# Nanobody design against a DUF2258 domain-containing protein

The target was a DUF2258 domain-containing protein from the TACK group of archaea, possibly a single domain of it. The site was mostly helical, running through target Y15 to F24 and D35 to N54, with loop residues A12 to A14 and I58 to K60 alongside.

Target sequence: MPYELSSGLVIAGAYADKIRRTLFAQAKSINVSTDEVVRASAELNVVLYEILVNRLKIDKGDAVRIRIEYNVNDGKIEWLYGTLKIEAFKRINDEEVGKIVREIIAKAEELIKERLGR

Starting nanobody: QVQLVESGGGSVQAGGSLRLSCAASGSKFKLLGWGWFRQAPGKEREGVAALNLLANETYYADSVKGRFTVSLDNAKNTVYLQMNSLKPEDTALYYCAADVLVGFDGLREDQYQYWGQGTQVTVSA

The predicted pose of the binder on its target:
């Protein structure tokens, strides 16, 4: 049964470190060497970088969740690339969000009366 | 066991130049990300310049753009930081960092596994 690596939901700028830290934590329980974690993380990062940065052009302030399965054979991590799943979430422009927040706050009392009064 | 050794720090008057070097040894894997960081007294360490070998791109903090240049000599496994038009606010302990992984712009501390001990740069008014 293959192992699974999941980043959880992370800010995209931190994806590479999150993947590496998660793999280190899992590797302790399956006796994979530190060198192998580094090697496997570097391999996966090449693939993820091409997908997230070069092709999807995700901004570092966006969010991602990455999942991939892997096998361990003779102390070596073998990524099962066919299982790679990525969820990507674009951040709504902060200026646009702020404008709406200010507009609604400015009329908050009126809005509350309309929705909860009458 | 990867070791990063910075050199080239020193004292210079405002407007002067310095070139920092950081030599890497002991890595079993190619170092694809390189960064220069600095920490002034009483402040948090900040990213200054970075080199991303997957994207073949360099990145700079706004405070140093146009004045600092990062470069790499692959044959010597050595990264450089050319610092021109130095200002008193550039005074800091400068650290080299490197990693086999690369992230986005490389100016984040948490993207690097390997760190040097730092070299002092002092810019007098």
């Amino acid at each position: 049964m293959p192992y699974e690596l999941s980043s959880g939901l992370v800010i995209a700028g931190a994806y590479a470190d999150k993947i590496r830290r998660t793999l280190f934590a899992q590797a302790k329980s399956i006796n994979v060497s530190t060198d192998e974690v580094v090697r496997a993380s570097a391999e996966l990062n090449v693939v993820l970088y091409e997908i997230l940065v070069n092709r999807l052009k995700i901004d570092k302030g966006d969010a991602v969740r990455i999942r991939i399965e892997y096998n361990v054979n003779d102390g070596k991590i073998e990524w099962l690339y066919g299982t790679l799943k990525i969820e990507a979430f674009k951040r709504i422009n902060d200026e646009e969000v702020g404008k709406i927040v200010r507009e609604i706050i400015a009329k908050a009392e009126e809005l509350i009366k309309e929705r909860l009064g009458r | 066991q990867v070791q990063l050794v910075e050199s080239g720090g020193g004292s210079v008057q405002a407007g002067g130049s310095l070139r920092l070097s950081c030599a890497a040894s002991g890595s079993k894997f190619k170092l694809l990300g390189w960064g220069w960081f600095r920490q002034a007294p009483g402040k948090e360490r900040e990213g200054v310049a970075a080199l991303n070998l997957l994207a073949n791109e360099t990145y700079y903090a706004d405070s140093v753009k146009g004045r600092f240049t990062v470069s790499l000599d692959n044959a010597k496994n050595t990264v450089y930081l050319q610092m021109n038009s130095l200002k008193p606010e550039d005074t800091a302990l400068y650290y080299c960092a490197a990693d086999v992984l690369v992230g986005f712009d490389g100016l984040r501390e948490d993207q690097y596994q390997y760190w040097g001990q730092g070299t002092q740069v002092t810019v007098s008014a």

All structures and binding outcomes here were computed, not measured. Numbering is sequential along each chain rather than by an antibody scheme. Every mutation was in the nanobody, and each trial was compared with the parent, the best design up to that point.

In the starting model, CDR1 lay against target D35, V38 and R39, and CDR2 against target Y49. CDR3 stretched across the site, forming salt bridges to target R20 and K60.

Trial 1. L101->V and F104->M, both in CDR3, made predicted binding stronger. V101 kept leucine's contacts with target A16, R20, S41, A42 and N45, and M104 kept phenylalanine's with A12, G13, Y15, V53 and I58 to K60. Nearby, binder V100 lost its packing against target V38, and V102 against Y49. Smaller or more flexible hydrophobic side chains may have fitted more comfortably, but the contacts did not explain the gain, and neither mutation was tested alone. This design became the parent.

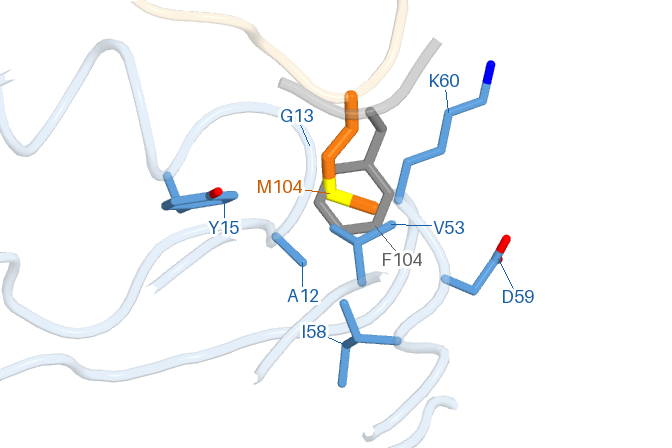
F104->M beside target A12, G13, Y15, V53 and I58 to K60, with the old side chain gray, the new one orange and the target's residues blue. Only one of the repeated predictions is pictured each time, with dashes for its possible hydrogen bonds; some don't hold up in repeat predictions, and the text doesn't count them.

Trial 2. G33->L in CDR1 was strongly favored by the calculation. Neither residue made steady contact with the target. Elsewhere, binder F29 gained packing with target D35, L54 reached target V46, and the V102 backbone hydrogen-bonded to Y15, while V101 let go of R20 and A42. The leucine probably acted indirectly, perhaps by supporting the binding loops. It was carried forward into the new parent.

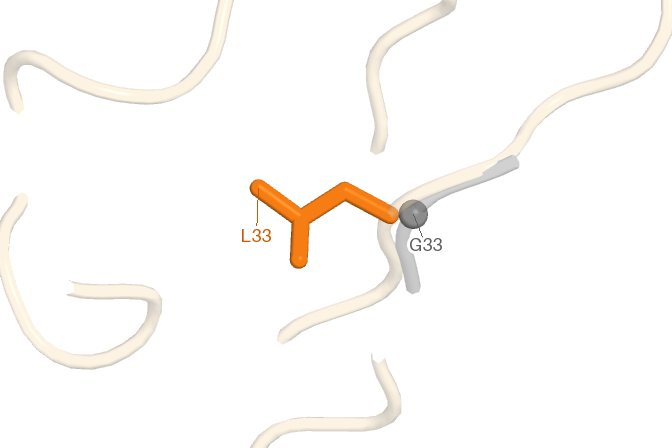
G33->L, with no target residue close enough to be drawn.

Trial 3. With F29->S in CDR1 and A55->E in CDR2, the design underperformed in silico. F29 had rested against target D35, V38 and R39, whereas serine only grazed the last two. E55 kept alanine's contact with target Y49 and added a hydrogen bond to target N54, but sat near the like-charged E50. Lost packing or repulsion could have been responsible, and the parent was kept.

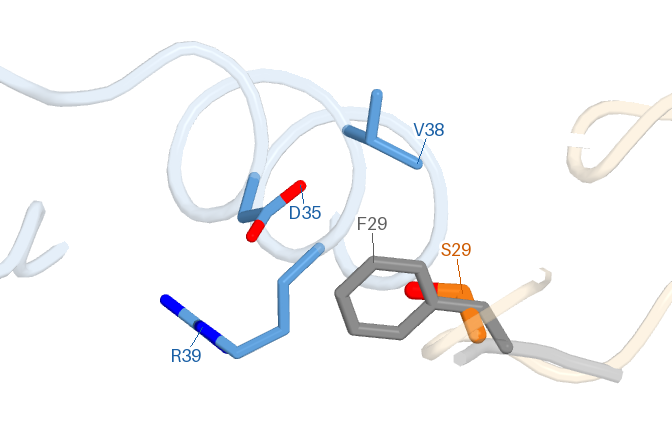
F29->S with target D35, V38 and R39.

Trial 4. V102->I in CDR3 left predicted binding much weaker. Like valine, isoleucine lay against target Y49 and made backbone hydrogen bonds to Y15 and N45, although its neighbor V101 lost target A16. So small a change in contacts hardly explained the drop, but the extra carbon may have crowded a close fit. Valine stayed.

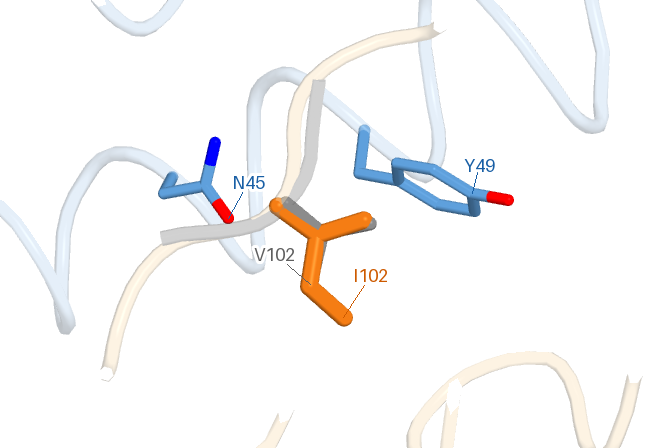
V102->I with target N45 and Y49.

Trial 5. The calculation strongly disfavored G103->I in CDR3. Glycine had lightly brushed target Y15, A16 and Y49, and with isoleucine the complex could not be modelled reliably. The loop may have needed glycine's small size or backbone freedom here, and the mutation was dropped.

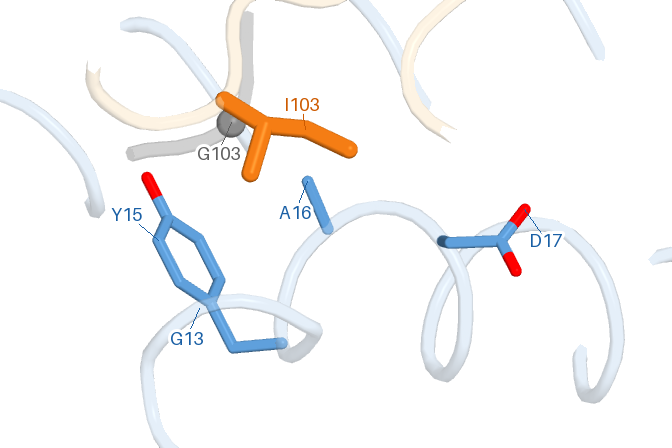
G103->I with target G13, Y15, A16 and D17.

Trial 6. F29->S, this time alone, left predicted binding essentially unchanged. Serine again gave up the ring's packing against target D35, V38 and R39 for glancing contact with the last two, so that packing appeared dispensable. The comparison pointed to A55->E as the cost in trial 3, at least alongside S29. The parent retained F29.

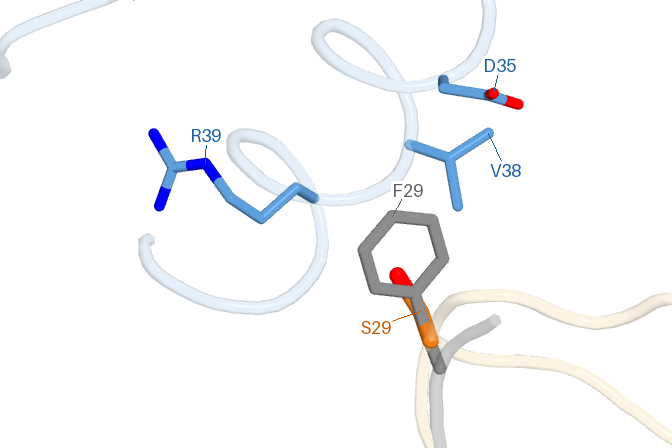
F29->S with target D35, V38 and R39.

Trial 7. L54->G in CDR2 underperformed badly in silico. Leucine had covered target V46 and Y49, and the glycine variant had no dependable placement on the target. Removing a hydrophobic contact, loosening the loop, or both could account for this. Leucine was kept.

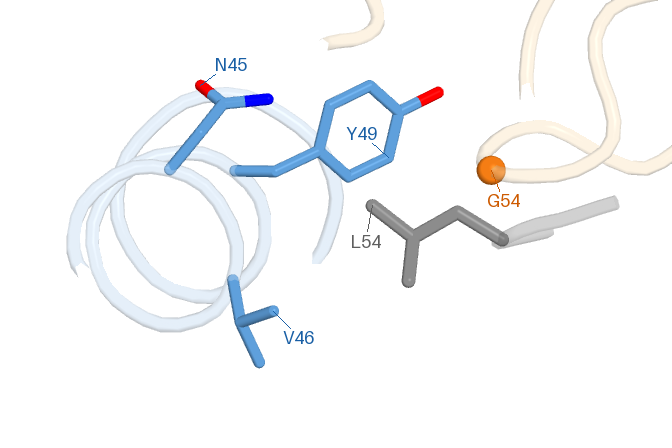
L54->G with target N45, V46 and Y49.

Trial 8. Combining N52->S in CDR2 with V102->L and Q111->E in CDR3 made predicted binding far weaker. In the parent, binder N52 hydrogen-bonded to target Y49, V102 engaged Y15, N45 and Y49, and Q111 hydrogen-bonded to the G13 backbone. The variant's binding mode was too uncertain to read. Enlarging position 102 was suspect after trial 4, but the mutations could not be separated, and none was retained.

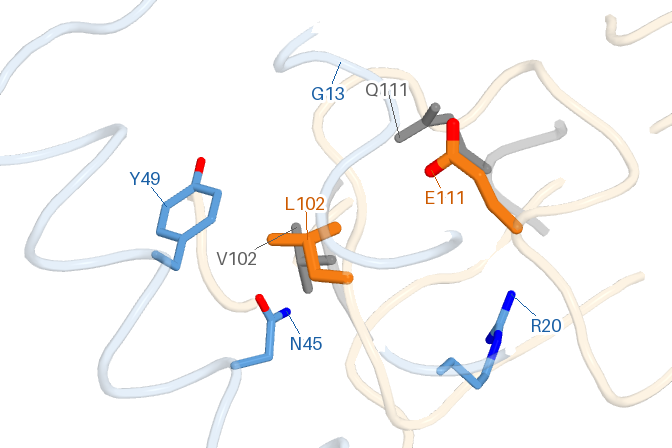
V102->L and Q111->E with target G13, R20, N45 and Y49.

Trial 9. F29->Q in CDR1, with D99->S and V102->I in CDR3, was disfavored by the calculation. Q29 held target V38 and R39 but not D35, and I102 preserved valine's contacts. S99 lost the salt bridge to target R20, binder Q113 lost its hydrogen bond to the same arginine, and L54 left target V46. The setback was milder than for V102->I alone, which the contacts did not explain. The parent stood.

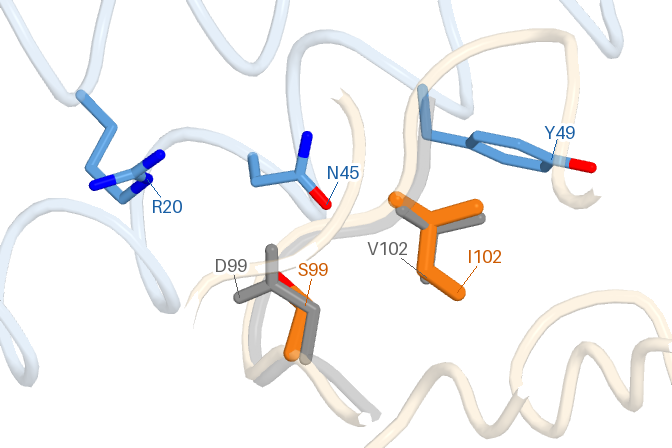
V102->I and D99->S with target R20, N45 and Y49.

Trial 10. After D105->R in CDR3, predicted binding was much weaker. Aspartate had lain against target K60 and formed a salt bridge with it, while arginine found no steady partner. Binder V100, M104 and Q111 also lost their contacts with target A42, L52 and G13, respectively. Putting a positive charge near the lysine probably unsettled the loop, and aspartate stayed.

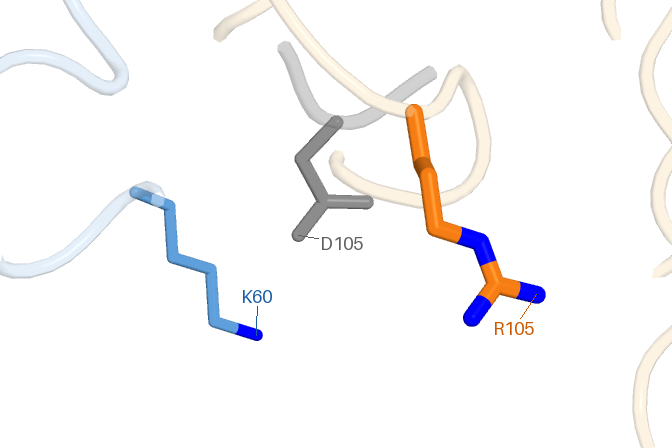
D105->R with target K60.

Trial 11. The pairing of L54->F in CDR2 and V102->I in CDR3 was heavily disfavored in silico. Both original residues had touched target Y49, and their bulkier replacements gave no trustworthy model of the complex. Crowding around the tyrosine was plausible, but V102->I had been very costly alone, so phenylalanine's share was unknown. Both were discarded.

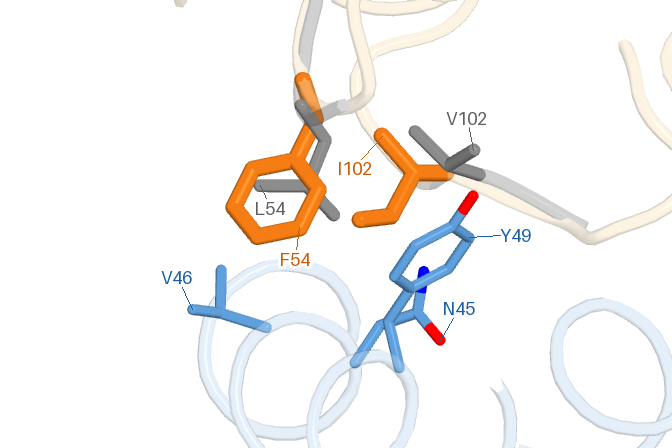
V102->I and L54->F with target N45, V46 and Y49.

Trial 12. D99->F in CDR3 weakened predicted binding. The ring lay against target R20 in place of the salt bridge, and binder D110 came near the like-charged target D17. V101 traded target A16 for A42 and M104 gained D59, while F29 lost D35 and L54 lost V46. Packing against the arginine seemed a poor substitute for pairing with its charge, and the parent was unchanged.

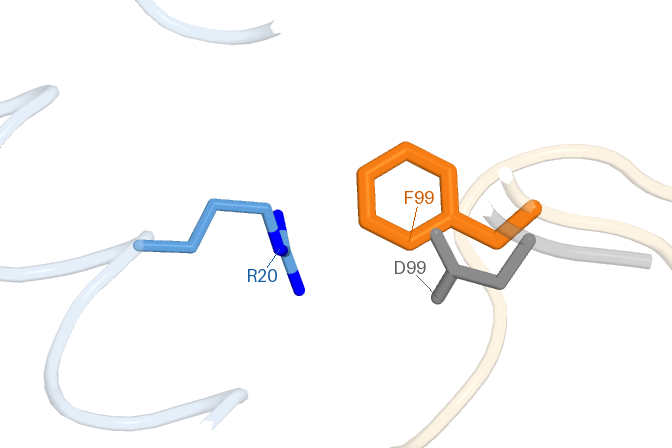
D99->F with target R20.

Trial 13. A design carrying A55->V and Y59->E in CDR2 and M104->E in CDR3 greatly underperformed in silico. V55 still touched target Y49, whereas E59 lost the tyrosine's faint contact with it. E104 kept target V53 and K60, hydrogen-bonding to the latter's backbone, but abandoned A12, G13, Y15, L52 and I58 and approached the acidic D59. Binder Q111 also lost its bond to G13. A charge in this largely hydrophobic pocket was the likeliest cause, though it was not isolated. None of the mutations was kept.

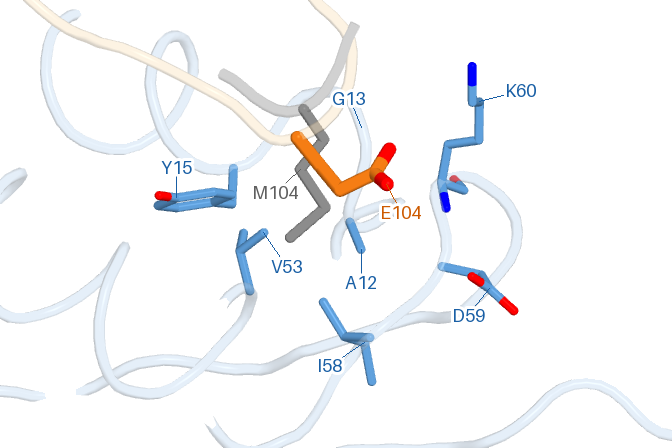
M104->E with target A12, G13, Y15, V53 and I58 to K60.

Trial 14. L54->F and Y59->G in CDR2, together with V101->T in CDR3, gave far weaker predicted binding. F54 preserved leucine's contacts with target V46 and Y49, and G59 had no steady contact. T101 exchanged packing against target A16, S41 and N45 for contact with A42 and a hydrogen bond to N45. Binder V102 reached target V46 but lost its bond to Y15, N52 lost its bond to Y49, V100 left A42, and D110 neared D17. The interface appeared to have shifted, with no single mutation clearly responsible, and the parent remained.

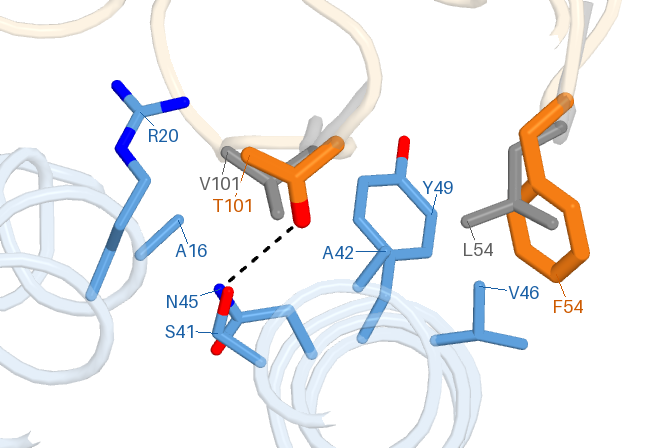
V101->T and L54->F with target A16, R20, S41, A42, N45, V46 and Y49.

Trial 15. With A55->E and N56->G in CDR2 and G106->L in CDR3, the design outperformed the parent in silico. E55 again touched target Y49 and hydrogen-bonded to target N54, now without the close approach to E50. Positions 56 and 106 had no steady target contact before or after. However, binder R108 gained packing with target A14 and a salt bridge to D17, and D105 reached G13. Binder L54 lost V46, and Q111 and Q113 lost their hydrogen bonds to G13 and R20. G56 and L106 may have repositioned the loops, but no mutation could be credited alone. All three were carried forward.

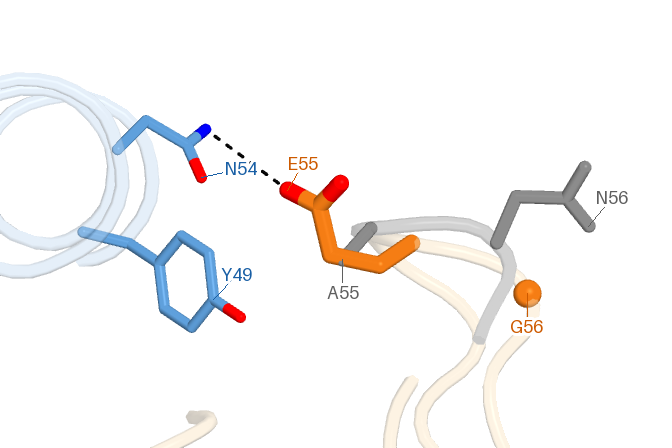
A55->E and N56->G with target Y49 and N54.

The design from trial 15 was the best overall, with a confidently modelled interface and far stronger predicted binding than the start. It carried G33->L, A55->E, N56->G, L101->V, F104->M and G106->L.

Final nanobody: QVQLVESGGGSVQAGGSLRLSCAASGSKFKLLLWGWFRQAPGKEREGVAALNLLEGETYYADSVKGRFTVSLDNAKNTVYLQMNSLKPEDTALYYCAADVVVGMDLLREDQYQYWGQGTQVTVSA

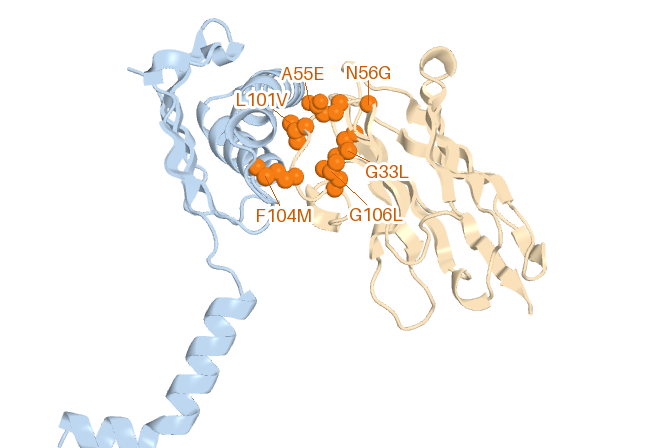
The whole final complex, with the target pale blue, the binder pale orange and side chains that differ from the start shown as orange spheres.

For this target, the predictions favored a closely fitted hydrophobic CDR3 flanked by acidic residues. That meant valine at binder 101 against target A16, S41 and N45, valine at 102 with its backbone bonded to Y15 and N45, glycine at 103, and methionine at 104 in the pocket around Y15, L52, V53 and I58. Aspartates at 99 and 105 paired with target R20 and K60, and the best design added R108 opposite D17. The calculations also favored leucine at 54 against target Y49 and leucine at 33 behind the interface. Position 29 tolerated serine, while glutamate at 55 depended on its context. Larger side chains at 102 or 103, glycine at 54, loss of either aspartate and, less certainly, a charge at 104 were the changes the predictions argued against.